Mutations in a nanobody designed against a bacterial DUF4920 domain-containing protein

The target was a bacterial DUF4920 domain-containing protein, possibly a single domain of it: MIKKSKWSNGLFNKVMVVLLILLTSTSCSSEGEKFGAPIDAKKGSAVTLNQIFINPAGYEGKNVIVESQAGQVCQTSGCWVMLTDGMNQLFVQFYSFTVRPPKGSTLRVQGVLKLQNKVPFLAGEGLEILR

The starting nanobody, numbered sequentially like the target, was: EVQLVESGGGLVQPGGSLRLSCAASGGPFSYGAMGWFRQAPGKEREFVAAIEGLGGTTAYADSVKGRFTISADNSKNTAYLQMNSLKPEDTAVYYCAKKFFDSPPDWGQGTLVTVSS

Computed backbone of the complex, before any changes:
Amino acid sequence: MIKKSKWSNGLFNKVMVVLLILLTSTSCSSEGEKFGAPIDAKKGSAVTLNQIFINPAGYEGKNVIVESQAGQVCQTSGCWVMLTDGMNQLFVQFYSFTVRPPKGSTLRVQGVLKLQNKVPFLAGEGLEILR
Amino acid sequence: EVQLVESGGGLVQPGGSLRLSCAASGGPFSYGAMGWFRQAPGKEREFVAAIEGLGGTTAYADSVKGRFTISADNSKNTAYLQMNSLKPEDTAVYYCAKKFFDSPPDWGQGTLVTVSS
């Protein structure tokens, strides 16, 4: 159980045999490709990475839409991506889909902003590769 | 795809000390958490210690509290486990793990620690 420790052996063993060697999008990331839930501007507010990092606590729990560039990308399962604007980096975690966008591609990502030990990350709900 | 390489295991007498290192590459080191697990022959892998990257919050298994200390050096992308007052019961293969928030963990190959007269 995790309650005494976030890193219990049972959690590590049970979490997943991550069998996602193959992604649902199977091979390519292309311009206009969409993953997860469609971006919905009625659900979340468009914000920049700079706005988030000036006051991360102000965005905790809020649904946001961020347009920024792909930095480092998870190459094994495609479960996360770093967004970057050259000054700030935001970790984006995916739950219901995987994606491996090309480094440097422009992404639009929607999700809920979370803090862990005051570090912001985005619980990604949907992603679109713009260019 | 974080690659983890453990080192520092070896043979040590009871009461002795060892320091394990885990060098990480292929991902943002300061995000998420690093941990150590161990597995003795015939037993399930068990949690030993963990440290959160930017906050530095630590957690320990009861069996190692007061004897083991986990730390990290973000400039070297390396986590450490200082093991003091070692007992024969600490004999195991020690594994480093890296976990990004809700992602499944990445694991190292392990380093053997033997505590014996």

All structures and binding effects described here were computed, and none was measured.

Trial 1 made Pro28→Leu + Asp102→Ile in the binder. Pro28, in CDR1, had rested against target Gln72, Trp80 and Met82, while Asp102, in CDR3, had touched Gln93 and hydrogen-bonded to Tyr95. Introduced together, the mutations were a predicted setback, and the starting design remained the parent. No reliable binding mode emerged. Losing either the rigid proline or the hydrogen-bonding carboxylate could have been responsible.

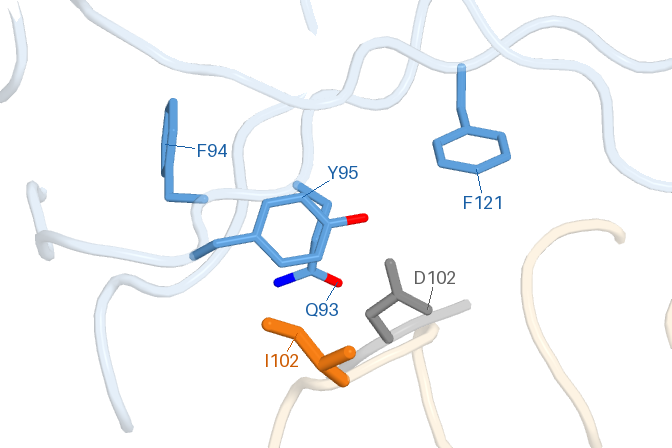
Asp102→Ile near target Gln93, Phe94, Tyr95 and Phe121, with the old side chain gray, the new one orange and target residues blue. Throughout, dashed lines are the polar contacts of just the one model drawn; the text goes by what most predictions agree on, which may be fewer bonds.

Trial 2 combined Tyr31→Leu + Thr57→Pro + Ala97→Lys. Tyr31, in CDR1, had lain against target Met82, Phe91 and Val119 and hydrogen-bonded to the Gln89 backbone. Thr57, in CDR2, had hydrogen-bonded to target Asn117, and Ala97, in CDR3, had grazed Trp7. The mutations rendered the binder more potent in the prediction, and this variant became the parent. The binder shifted on the target: Leu31 kept Met82 and Phe91, Pro57 only brushed Asn117, Lys97 found no lasting partner, and binder Leu54 left Val119. The new position may have fitted better, but the contacts did not explain the gain or single out a mutation.

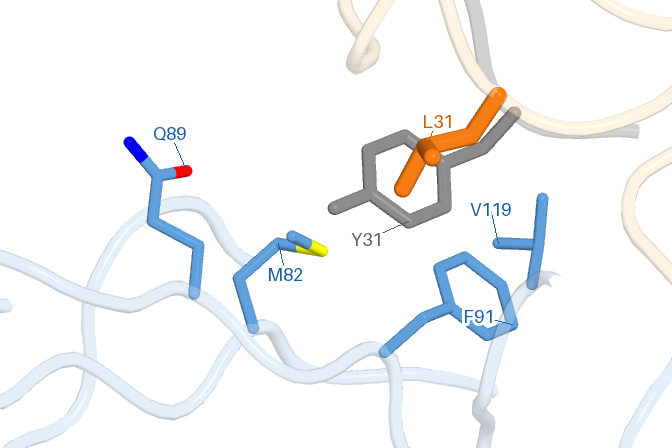
Tyr31→Leu near target Met82, Gln89, Phe91 and Val119.

Trial 3 made Phe101→Trp + Ser103→His in CDR3. Phe101 had nestled among target Phe91, Gln116, Val119 and Phe121, and Ser103 had hydrogen-bonded to Gln93. Carrying both, the binder was predicted to attach far less firmly, and they were discarded. The variant could not be placed with confidence. Either larger ring system may have crowded the interface.

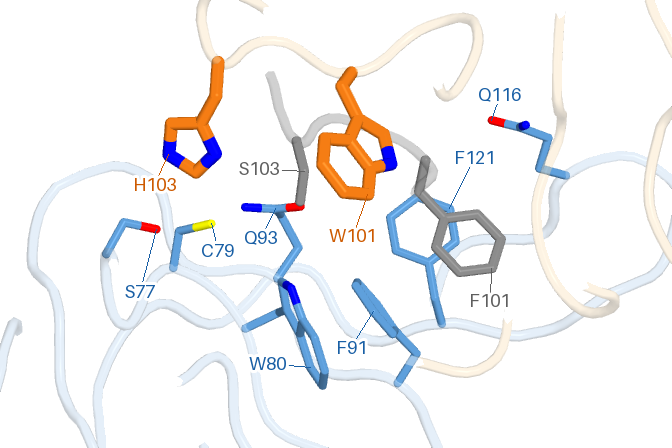
Phe101→Trp + Ser103→His overlaid on the parent's pose, near target Trp80, Phe91, Gln93, Gln116 and Phe121.

Trial 4 tested Pro28→Ser alone, where the proline now lay against target Trp80, Met82 and Phe91. With this mutation, the target was expected to be held much more weakly, so Pro28 stayed. The model gave no dependable pose. Proline probably both stiffened CDR1 and offered a nonpolar ring to the hydrophobic patch, neither of which serine can do.

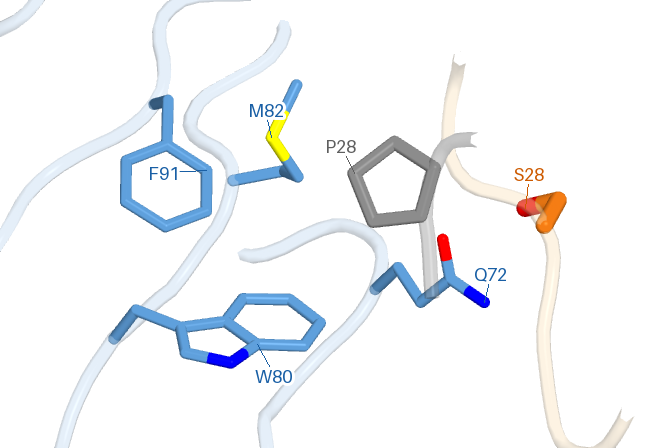
Pro28→Ser overlaid on the parent's pose, near target Gln72, Trp80, Met82 and Phe91.

Trial 5 made Asp102→Glu. The aspartate had hydrogen-bonded to target Tyr95, packed against Tyr95 and Phe121, and formed a salt bridge with Lys114. The variant was predicted to bind more strongly than the parent and replaced it. Glu102 kept these interactions, adding packing against Lys114 and a backbone hydrogen bond to Gln93. Its extra methylene probably let the charge reach its partners while the backbone settled closer to the target.

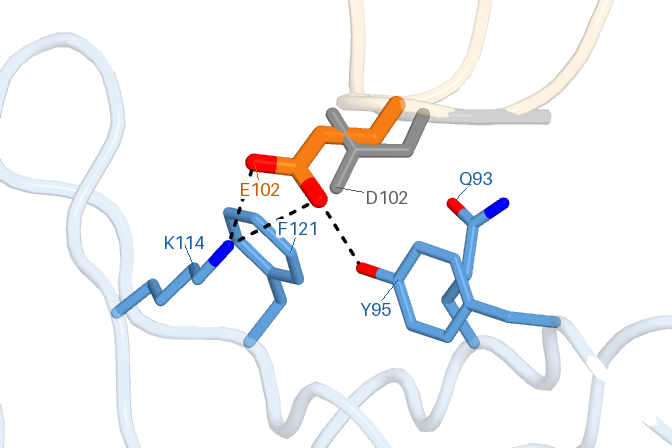
Asp102→Glu near target Gln93, Tyr95, Lys114 and Phe121.

Trial 6 changed the binder by Phe101→Gly, removing the ring that touched target Phe91, Gln116, Val119 and Phe121. Severe impairment of predicted binding followed, and the parent was kept. No convincing complex formed. Glycine presumably left this largely hydrophobic site empty and loosened CDR3.

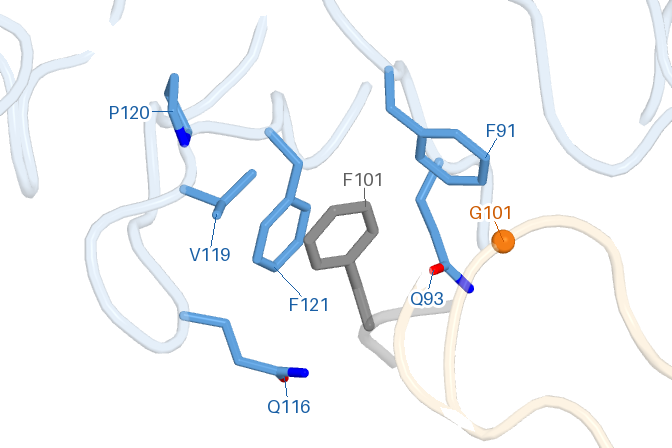
Phe101→Gly overlaid on the parent's pose, near target Phe91, Gln116, Val119 and Phe121.

Trial 7 combined Leu31→Ile + Phe100→Gly + Ser103→Thr. Leu31 had contacted target Met82 and Phe91, Phe100 in CDR3 had packed against Trp80 and Phe91, and Ser103 had hydrogen-bonded to Gln93. Introduced into the parent, the set was a major predicted setback and was dropped. The pose became uncertain. Removing the aromatic ring was the most drastic change, although either β-branched replacement could have contributed.

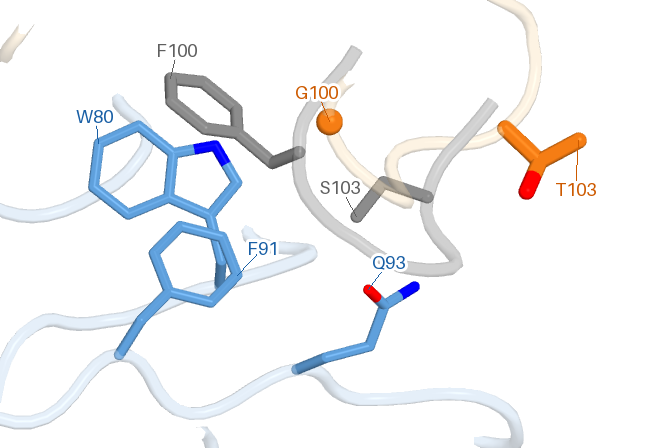
Phe100→Gly + Ser103→Thr overlaid on the parent's pose, near target Trp80, Phe91 and Gln93.

Trial 8 made Gly26→Met + Gly27→Glu in CDR1, where both glycines had only skimmed target Gln72 and Trp80. The pair rendered the modelled binder far less potent and was not retained. No trustworthy pose was found. Glycine permits backbone angles that other residues disfavor, so the loop's shape may have mattered more than its slight contacts.

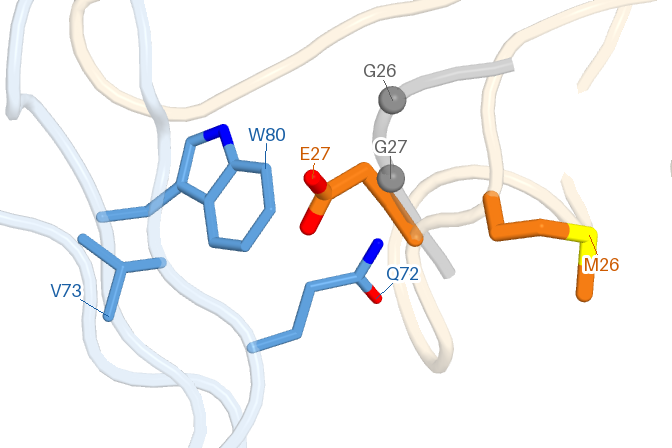
Gly26→Met + Gly27→Glu overlaid on the parent's pose, near target Gln72, Val73 and Trp80.

Trial 9 tested Gly27→Thr, at the same glancing contact with target Gln72 and Trp80. Carrying threonine, the binder was predicted to attach much less firmly, and glycine stayed. Thr27 touched those residues just as lightly, but binder Phe100 lost Trp80, and binder Glu1 lost its packing and backbone hydrogen bond with target Thr76, the bond passing to binder Val2. The added side chain apparently disturbed neighboring parts of the interface.

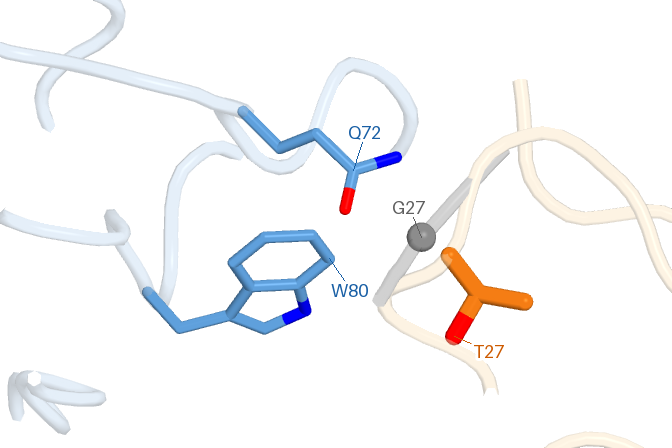
Gly27→Thr near target Gln72 and Trp80, with the parent overlaid on the variant's pose.

Trial 10 made Glu52→Ser + Glu102→Asp. Glu52, in CDR2, had hydrogen-bonded to target Gln116 and Asn117, and Glu102 had engaged Gln93, Tyr95, Lys114 and Phe121. With both adopted, the predicted hold on the target was far weaker, and the parent stood. The binder had no well-defined position. Restoring Asp102 undid an earlier gain, but the trial 2 design had docked with that residue, which suggested that Ser52 also did harm.

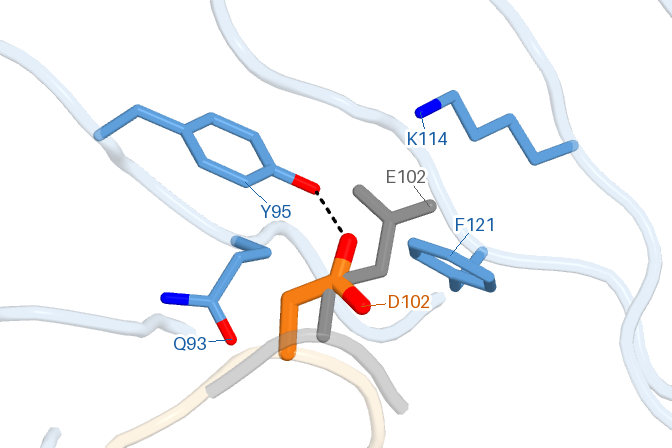
Glu102→Asp near target Gln93, Tyr95, Lys114 and Phe121.

Trial 11 tested Glu52→Tyr, replacing the carboxylate that bonded to target Gln116 and Asn117. The variant was computed to bind about as strongly as the parent, which was kept. Tyr52 merely grazed Asn117, so the hydrogen bonds seemed dispensable. The contacts did not explain why tyrosine was tolerated when serine apparently was not.

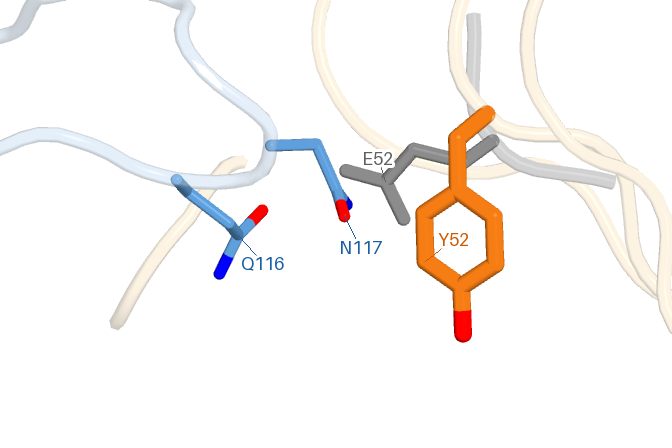
Glu52→Tyr near target Gln116 and Asn117.

Trial 12 changed the binder by Pro28→Asn + Phe100→Asn, both old residues having packed against target Trp80 and Phe91. What followed was a steep fall in predicted binding, and neither mutation was kept. No credible pose remained. Polar amides were probably poor substitutes for nonpolar rings on this aromatic surface, though their separate effects were unresolved.

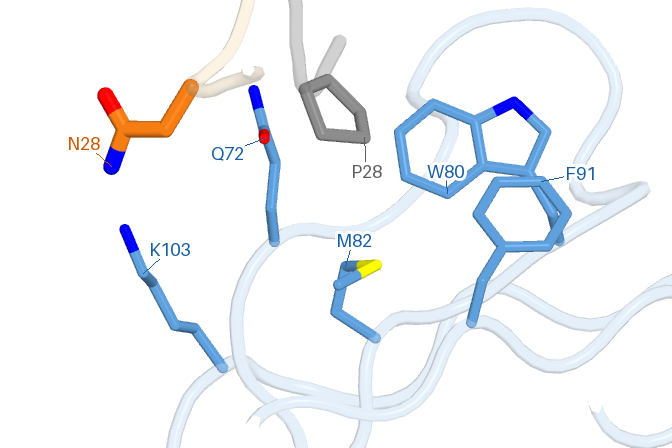
Pro28→Asn overlaid on the parent's pose, near target Gln72, Trp80, Met82 and Phe91.

Trial 13 made Phe101→Tyr + Ser103→Leu. Phe101 had contacted target Phe91, Gln116, Val119 and Phe121, and Ser103 had hydrogen-bonded to Gln93. Introduced together, they improved predicted binding, and the variant became the parent. Tyr101 kept the old partners except Val119, while Leu103 packed against Cys79, Trp80, Phe91 and Gln93. Binder Glu102 gained a further hydrogen bond to Gln93. Elsewhere, binder Glu1 stopped packing against Thr76, Glu52 lost its bond to Asn117, and Phe100 left Trp80. Leucine's coverage of the hydrophobic patch plausibly outweighed these losses, but neither mutation was tested alone.

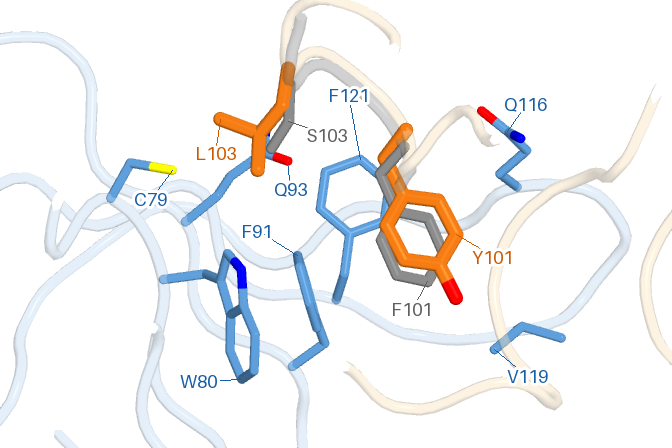
Phe101→Tyr + Ser103→Leu near target Cys79, Trp80, Phe91, Gln93, Gln116, Val119 and Phe121.

Trial 14 combined Pro28→His + Glu102→Leu + Leu103→Phe. Pro28 had touched target Trp80 and Phe91, Glu102 had bonded to Gln93, Tyr95 and Lys114, and Leu103 had lain against Cys79, Trp80, Phe91 and Gln93. The mutations rendered the binder much less potent in the model and were rejected. Its placement was unreliable. Losing the proline, losing the salt bridge or enlarging residue 103 could each have contributed.

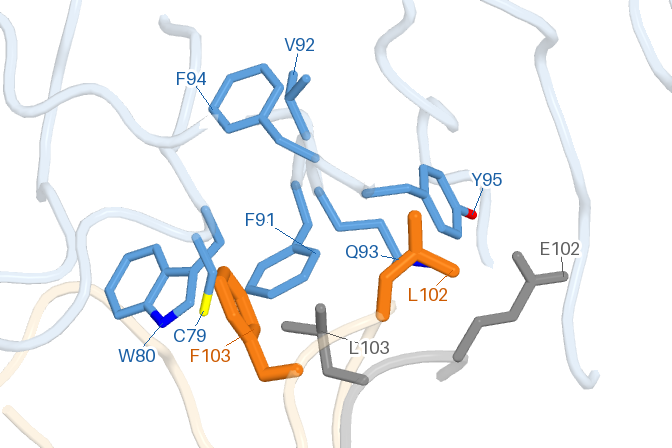
Glu102→Leu + Leu103→Phe overlaid on the parent's pose, near target Cys79, Trp80, Phe91, Gln93 and Tyr95.

Trial 15 made Gly27→Val + Phe100→Trp + Leu103→Phe. Gly27 had brushed target Gln72 and Trp80, Phe100 had contacted Phe91, and Leu103 had occupied the adjoining patch around Trp80. Carrying all three, the binder was expected to attach far less firmly, and the parent was unchanged. No clear binding mode appeared. Every mutation added bulk near the same surface, so crowding was a reasonable explanation.

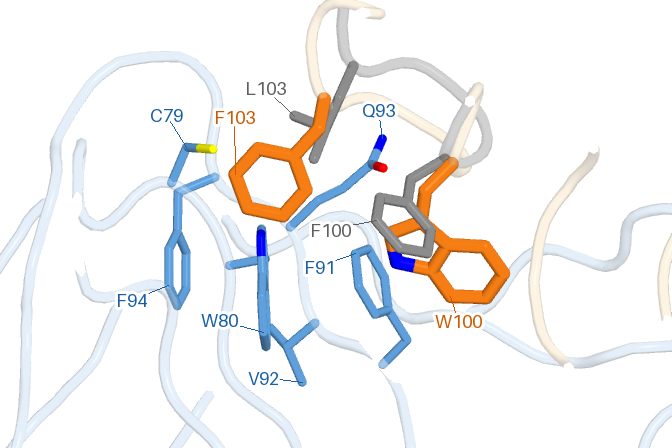
Phe100→Trp + Leu103→Phe overlaid on the parent's pose, near target Cys79, Trp80, Phe91 and Gln93.

Trial 16 tested Gly27→Glu alone, beside target Gln72 and Trp80, which the glycine had lightly touched. With glutamate in place, the target was predicted to be held much more weakly, so Gly27 remained. The complex could not be modelled confidently. Since charged, polar and nonpolar replacements had all appeared in weaker variants, the position probably needed glycine's small size or backbone freedom.

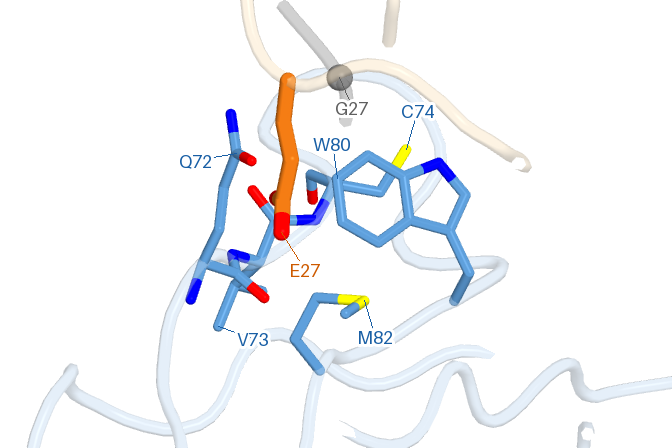
Gly27→Glu overlaid on the parent's pose, near target Gln72, Cys74, Trp80 and Met82.

Trial 17 isolated Leu103→Phe, where leucine had packed against target Cys79, Trp80, Phe91 and Gln93. The variant was predicted to bind far less strongly than the parent and was set aside. It yielded no settled pose. The rigid ring probably did not fit where leucine did, which alone could have accounted for trials 14 and 15.

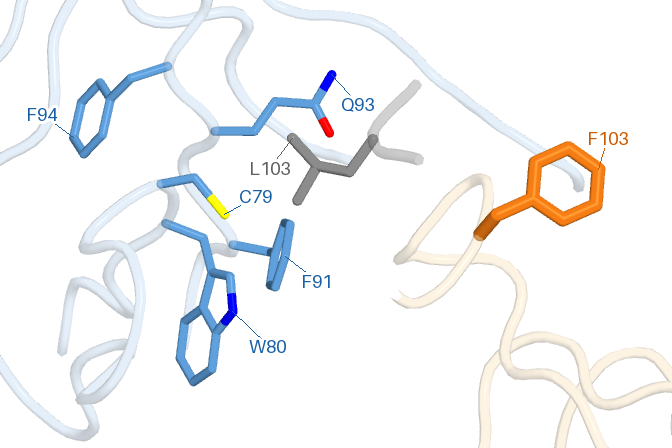
Leu103→Phe overlaid on the parent's pose, near target Cys79, Trp80, Phe91, Gln93 and Phe94.

The best design was that of trial 13, carrying Tyr31→Leu + Thr57→Pro + Ala97→Lys + Phe101→Tyr + Asp102→Glu + Ser103→Leu. It was predicted to bind far better than the starting nanobody, although confidence in its interface was moderate. Its sequence was: EVQLVESGGGLVQPGGSLRLSCAASGGPFSLGAMGWFRQAPGKEREFVAAIEGLGGPTAYADSVKGRFTISADNSKNTAYLQMNSLKPEDTAVYYCKKKFYELPPDWGQGTLVTVSS

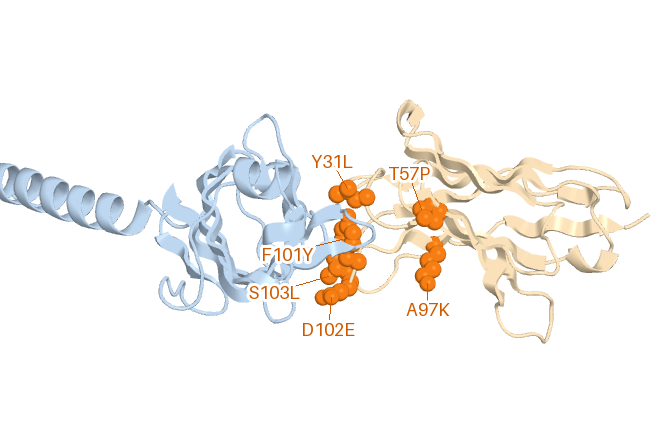
The final complex, with the target pale blue, the binder pale orange and side chains differing from the start as orange spheres.

The predictions favored covering target Trp80, Met82 and Phe91 with closely fitting nonpolar side chains, supplied by binder Pro28, Leu31, Phe100 and Leu103. They also favored a single aromatic ring at binder position 101, against target Phe91, Gln116 and Phe121, and glutamate at 102 to reach target Gln93, Tyr95 and Lys114. Binder Glu1 and Glu52 added hydrogen bonds to target Thr76 and Gln116, although position 52 also accepted tyrosine. The clearest changes to avoid were replacing binder Gly27 or Pro28, removing the ring at 101 and placing phenylalanine at 103. Altering binder Phe100 or putting a nonpolar residue at 102 also looked unfavorable, but only on evidence from combined mutations.